# A nanobody against L-threonylcarbamoyladenylate synthase

A lysine on a helix of *Prochlorococcus* L-threonylcarbamoyladenylate synthase, the target here, is met by three side chains of the starting nanobody. Its long stem offers nonpolar contact, and its charged tip donates hydrogen bonds. All structures and binding effects described here are computed predictions, not measurements.

Target sequence: MQFVAENEMITQQFGIFDLALKLKKGSLALFPTDTLPALCSYPKYSKKIWTIKKRPSSKPLILMGGCSDDLFEFVHPCALEESLQLAKIYWPGALTMVLPTIGNFSKYLNGNSNAVGFRVPALRIARDLLMQTGPLATTSANISGETPVKDAMEASIQFPEIPILAPIPWPSSSGMASTVVEWKNGKWNLLRPGSVVLK

Starting nanobody: QVQLVESGGGLVQPRGSLRLSCAASGFTFRGALMSWYRQAPGKEREMVSTIRSGSSYTNYSDSVKGRFTISRDNAKNTVYLHMNSLKPEDTAVYYCNANFLGYVPWGQGTQVTVSS

Numbering runs sequentially along each chain, with no antibody scheme applied. The lysine is the target's K24, touched by the binder's Y37, N97 and V104. Elsewhere, the binder's CDR2 loop lies against the target's D70, M131 and Q132, while CDR3 reaches Y42, K44, F74 and F105. Every replacement is made in the binder and judged against the working design, the best one so far.

## Trial 1: G54Y

Adding G54Y to the binder should make binding weaker. The CDR2 glycine only grazes the target's D69, and the tyrosine variant yields no reliable model of the complex. The loop may need glycine's small size or flexibility.

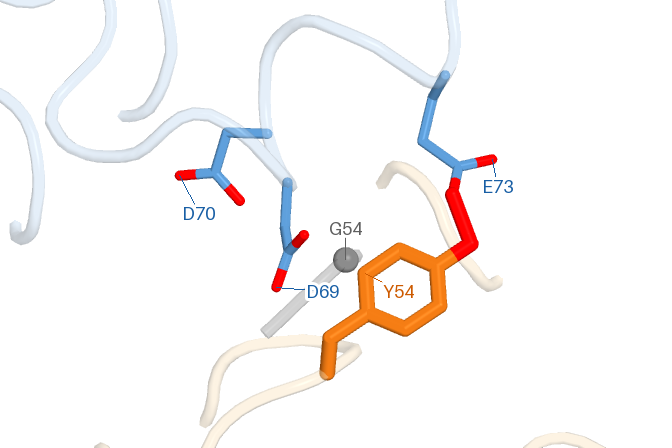
G54Y near the target's D69, D70 and E73, with the old side chain gray, the new one orange and target residues blue. Only one of the repeated predictions is pictured each time, with dashes for its possible hydrogen bonds; the text counts only contacts that most of the models share.

## Trial 2: R30Y

R30Y is predicted to destabilize binding. The CDR1 arginine forms a salt bridge with the target's E73, which neutral tyrosine cannot reproduce. Losing that pair is a plausible cause, though the variant cannot be placed with confidence.

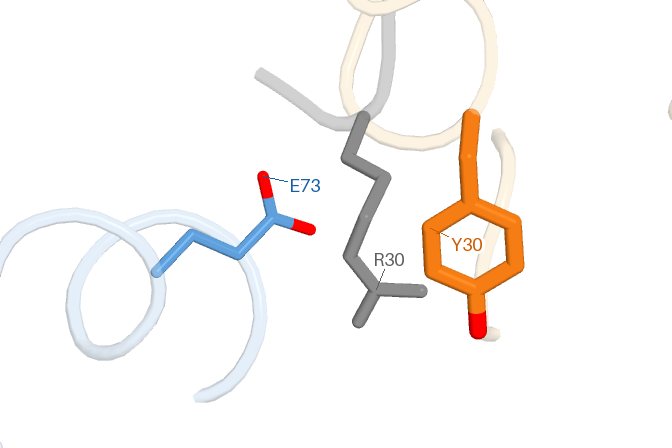
R30Y beside the target's E73.

## Trial 3: L33N and F100K

The variant with L33N and F100K is a better binder by prediction. In CDR1, a leucine with little contact becomes an asparagine that hydrogen-bonds to the backbone of the target's M131. In CDR3, position 100 trades packing on the target's F74 for a salt bridge with E73, which the binder's R30 releases.

The binder's T50 also gains a hydrogen bond to the target's Q132. Its Y37 shifts from hydrogen bonding with the target's K24 to packing on K24 and L21, and V104 loses contact. Neither replacement can be credited alone, and both enter the working design.

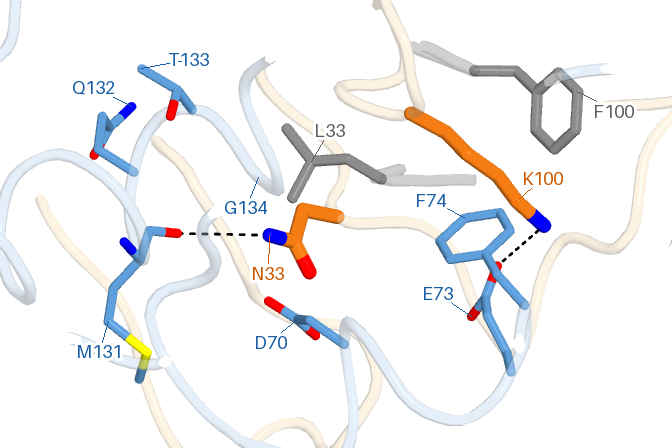
L33N and F100K with the target's E73, F74, M131 and Q132.

## Trial 4: G31Y and R52L

Together, G31Y and R52L should make binding far weaker. G31 in CDR1 lies at the fringe of the target's E73, while R52 in CDR2 pairs with D70 and rests on M131. No dependable complex emerges. Added bulk or a nonpolar group facing an acid could each be responsible.

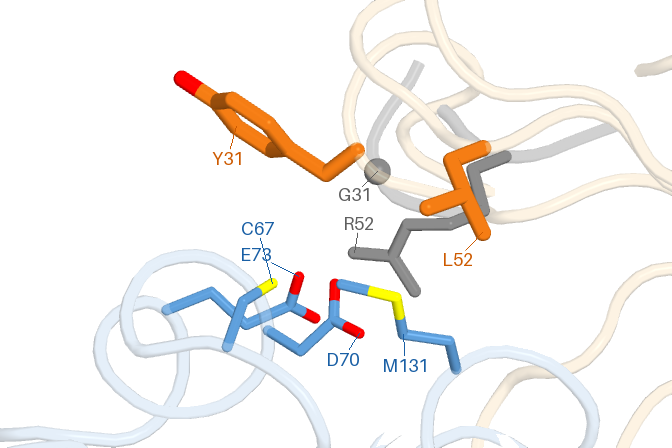
G31Y and R52L near the target's D70, E73 and M131.

## Trial 5: V104D

V104D is computed to destabilize binding strongly. The CDR3 valine has no steady contact in this working design, and the aspartate variant has no trustworthy binding geometry. The contacts leave the loss unexplained.

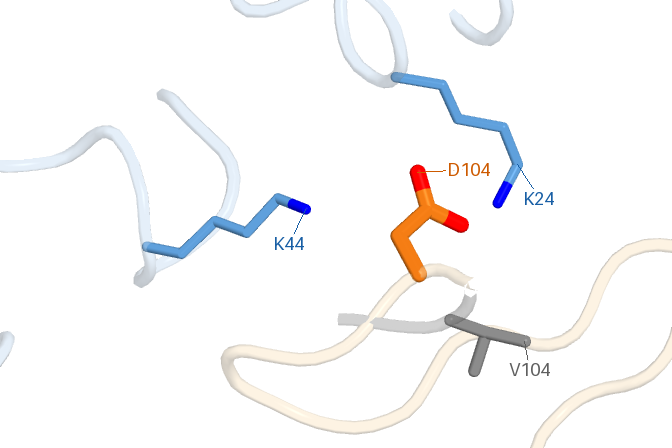
V104D with the target's K24 and K44.

## Trial 6: T50L and G102V

The variant with T50L and G102V is predicted to be a poorer binder. T50 in CDR2 packs and hydrogen-bonds against the target's Q132, and G102 in CDR3 brushes K44. The pair removes a hydroxyl and restricts a flexible backbone, but without a reliable model neither effect can be singled out.

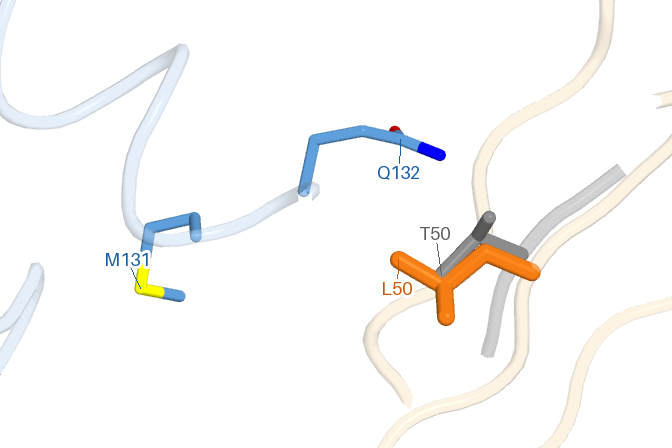
T50L beside the target's M131 and Q132.

## Trial 7: R52Y

Introducing R52Y should weaken binding. Tyrosine gives up the salt bridge with the target's D70, keeps the packing on M131 and adds packing and hydrogen bonds at Q132. The binder's S53 picks up D70. These new contacts bring no net benefit, perhaps because a rigid ring fits this spot poorly.

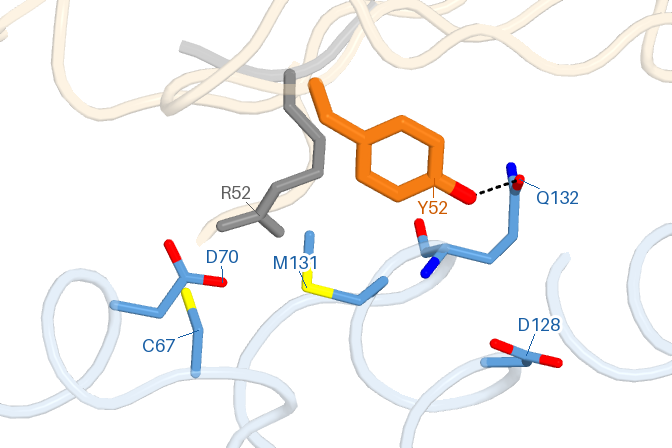
R52Y among the target's D70, M131 and Q132.

## Trial 8: G102M

The predicted effect of G102M on binding is unfavorable. Glycine lightly touches the target's K44, whereas methionine finds no lasting partner. The loop probably loses conformational freedom and gains nothing in return.

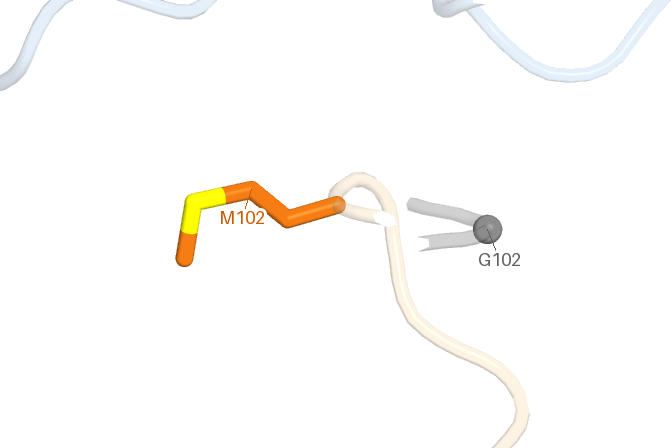
G102M with the old binder laid onto the new pose and no target residue close enough to draw.

## Trial 9: Y103F

Y103F gives an improved binder in the prediction. The CDR3 tyrosine packs on the target's K44, and phenylalanine packs on both K44 and Y108. Shedding the hydroxyl may let the ring settle better, although the binder's N59 loses a hydrogen bond to the target's Q132 and S61 leaves F17. Y103F joins the working design.

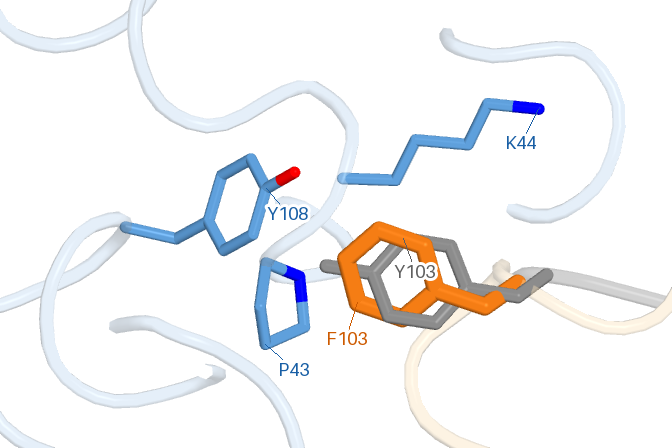
Y103F with the target's P43, K44 and Y108.

## Trial 10: N33L and F103L

Combining N33L and F103L should leave binding about the same. L103 preserves the packing on the target's K44 and Y108, and position 33 now makes only faint contact with either side chain. A few contacts appear elsewhere, including the binder's M47 on the target's A20. Position 103 may not need a ring, though the two effects could cancel. Neither replacement is kept.

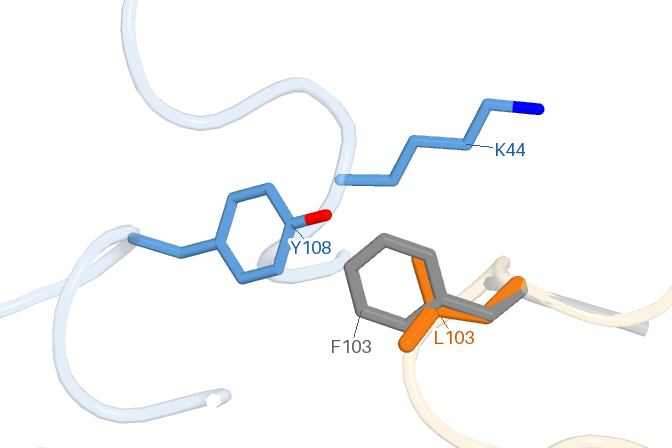
F103L against the target's K44 and Y108.

## Trial 11: R52K

R52K is predicted to be roughly neutral for binding. Lysine reproduces both the salt bridge to the target's D70 and the packing on M131, so the two long, flexible cations seem interchangeable. The working design retains arginine.

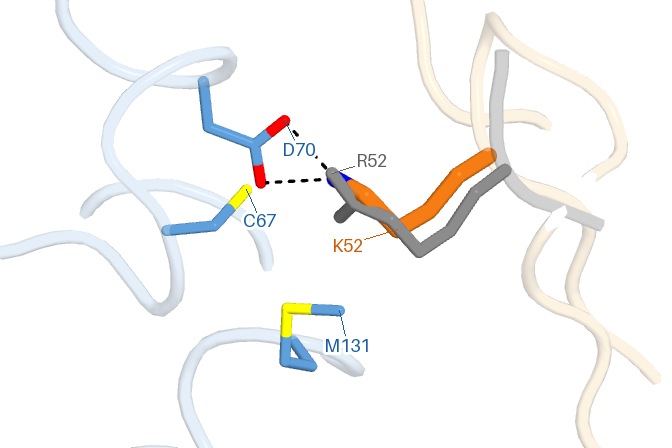
R52K with the target's C67, D70 and M131.

## Trial 12: N99P and K100F

The variant with N99P and K100F is modelled as a much poorer binder. Beforehand, N99 hydrogen-bonds to the backbone of the target's Q132 and packs on T133, while K100 pairs with E73. Afterward, no credible complex is found. Both polar groups are gone and proline constrains CDR3, so the causes cannot be separated.

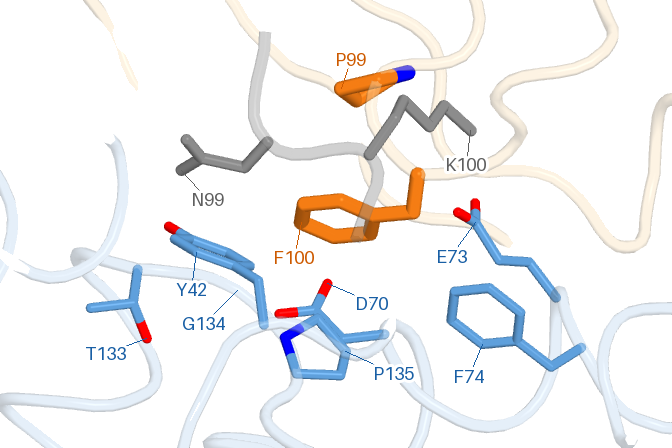
N99P and K100F near the target's Y42, E73, F74 and T133.

## Trial 13: N59T

Adding N59T should make little difference to binding. Both CDR2 side chains pack on the target's F17, and threonine adds a hydrogen bond to Q132 without a clear gain. Either small polar residue appears adequate, and asparagine stays.

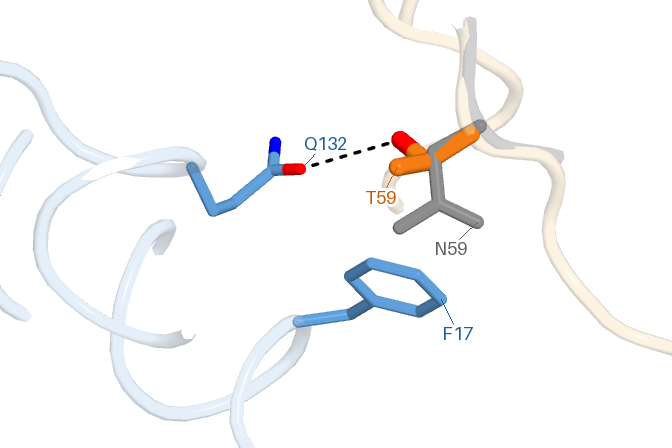
N59T with the target's F17 and Q132.

## Trial 14: G102E

G102E is expected to be strongly destabilizing for binding. Glycine skims the target's K24, Y42 and K44, yet glutamate holds on to neither lysine. The binder's L101 loses its backbone hydrogen bond to the target's K44, and F103 comes away from K44 and Y108. As with methionine, a side chain here probably disturbs the shape of CDR3.

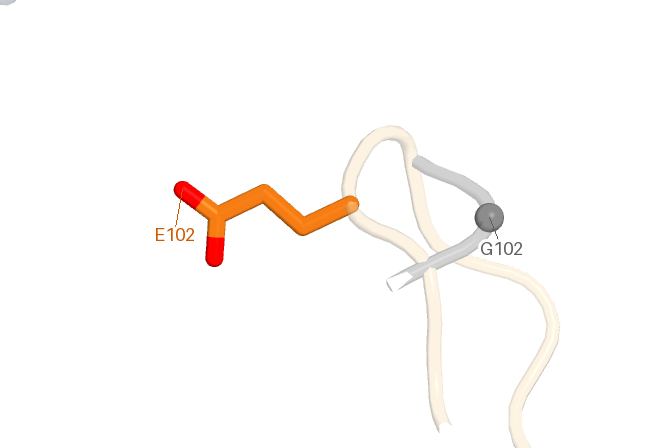
G102E with the old binder laid onto the new pose and no target residue near enough to show.

## Trial 15: R52N

The R52N variant is a better binder by computation. Asparagine surrenders the salt bridge with the target's D70 and only grazes C67, D70 and M131. However, the binder's S53 now hydrogen-bonds to D70, N33 bonds to the backbone of the target's M131, and M47 packs on A20. A compact polar residue may let its neighbors approach more closely than arginine, lysine or tyrosine does. R52N is carried forward.

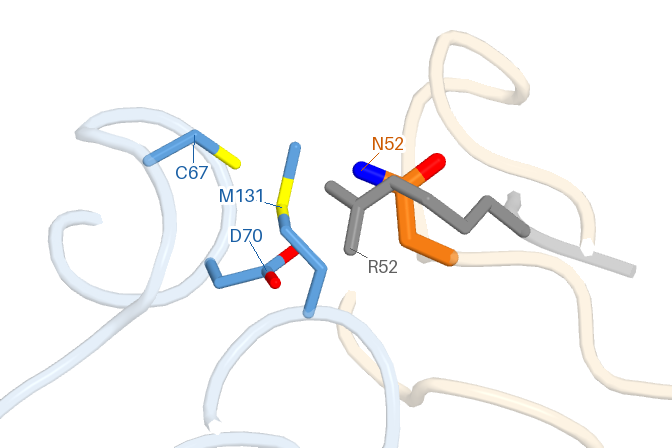
R52N near the target's C67, D70 and M131.

## Trial 16: L101Y

Introducing L101Y should loosen binding. Tyrosine keeps the backbone hydrogen bond to the target's K44 and the packing on F74 and F105, but loses P43. The neighboring binder residues N99 and F103 lose the target's T133 and Y108, respectively, and a salt bridge from binder E44 to target K25 disappears. This nonpolar recess seems better shaped for leucine.

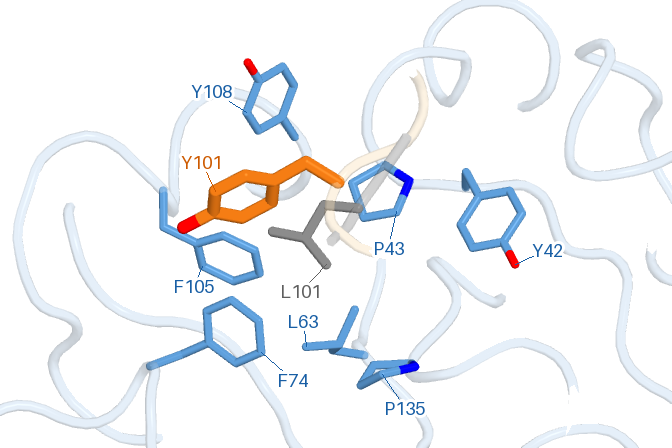
L101Y among the target's P43, L63, F74 and F105.

## Trial 17: V104D

On the present working design, V104D is predicted to stabilize binding. Where valine has no steady contact, aspartate packs on the target's K24 and forms a salt bridge with it. The binder's R30 regains the target's E73, and N33 adds a bond to the Q132 backbone. Binder E44, M47 and S53 lose their contacts with target K25, A20 and D70, respectively.

The same replacement fares badly in trial 5, before Y103F and R52N are present. One or both may help position the aspartate. V104D is kept.

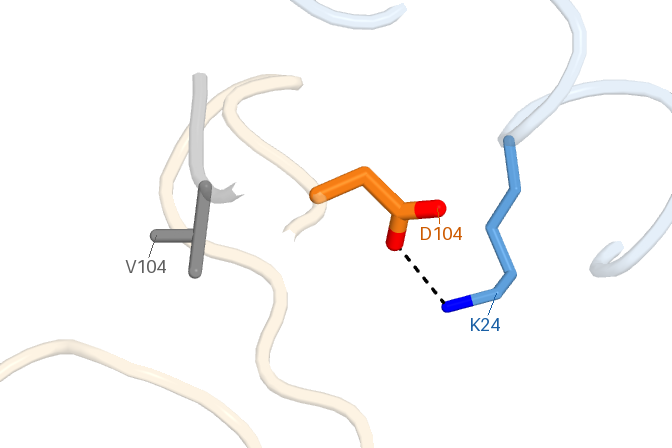
V104D beside the target's K24.

## Trial 18: T50Y

T50Y gives a greatly impaired binder in the prediction. Like threonine, tyrosine packs on the target's Q132, and it hydrogen-bonds to the backbone of M131 and Q132. Yet the binder's N33 loses its bonds to those same residues, and N52 loses its packing on the target's D70. The larger side chain appears to displace its neighbors.

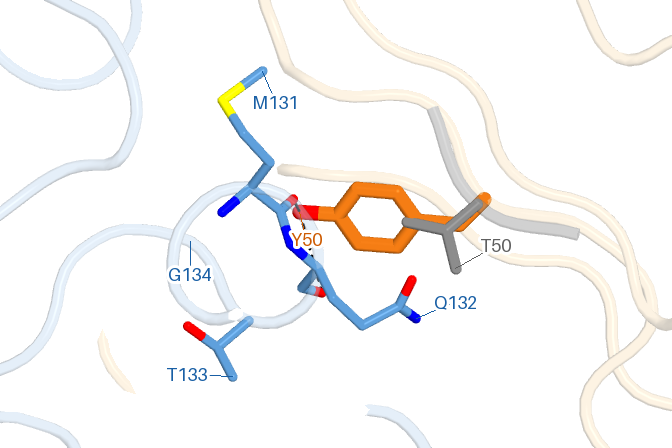
T50Y with the target's M131, Q132 and T133.

## What this target wants from a binder

The best design overall comes from trial 17 and carries L33N, R52N, F100K, Y103F and V104D. It has a confidently modelled interface and is predicted to bind far better than the starting nanobody.

Final nanobody: QVQLVESGGGLVQPRGSLRLSCAASGFTFRGANMSWYRQAPGKEREMVSTINSGSSYTNYSDSVKGRFTISRDNAKNTVYLHMNSLKPEDTAVYYCNANKLGFDPWGQGTQVTVSS

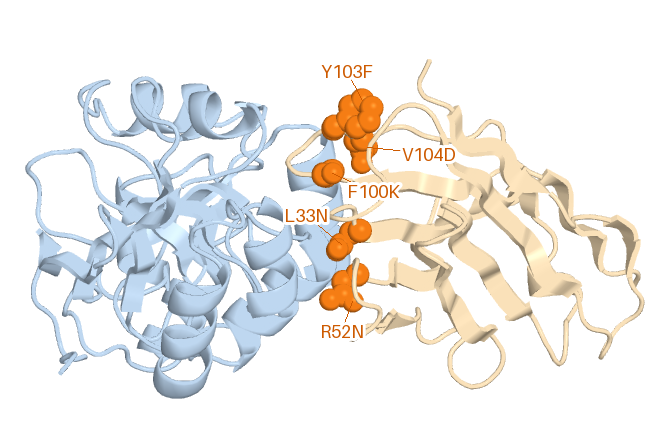
The final complex, with the target pale blue, the binder pale orange and side chains that differ from the start as orange spheres.

The predictions favor compact polar side chains facing the target's D70, M131 and Q132. Binder N52 bonds to D70, N33 to the M131 and Q132 backbone, and T50 and N59 to Q132, with Y57 packed alongside. Tyrosine at binder position 50 or 52 is disfavored even though it makes hydrogen bonds of its own.

In CDR3 they favor leucine at 101, which packs on the target's P43, L63, F74 and F105 and bonds to the K44 backbone. Binder K100 finishes packed on the target's F74. Phenylalanine is preferred to tyrosine at binder position 103, although it has no steady contact in the final model. Glycine is best left at 102 and 54.

Complementary charges complete the interface: binder R30 pairs with the target's E73, and binder D104 with K24, supported by Y37 and N97. The aspartate is favored only once the other replacements are in place, so an opposite charge nearby is not enough by itself.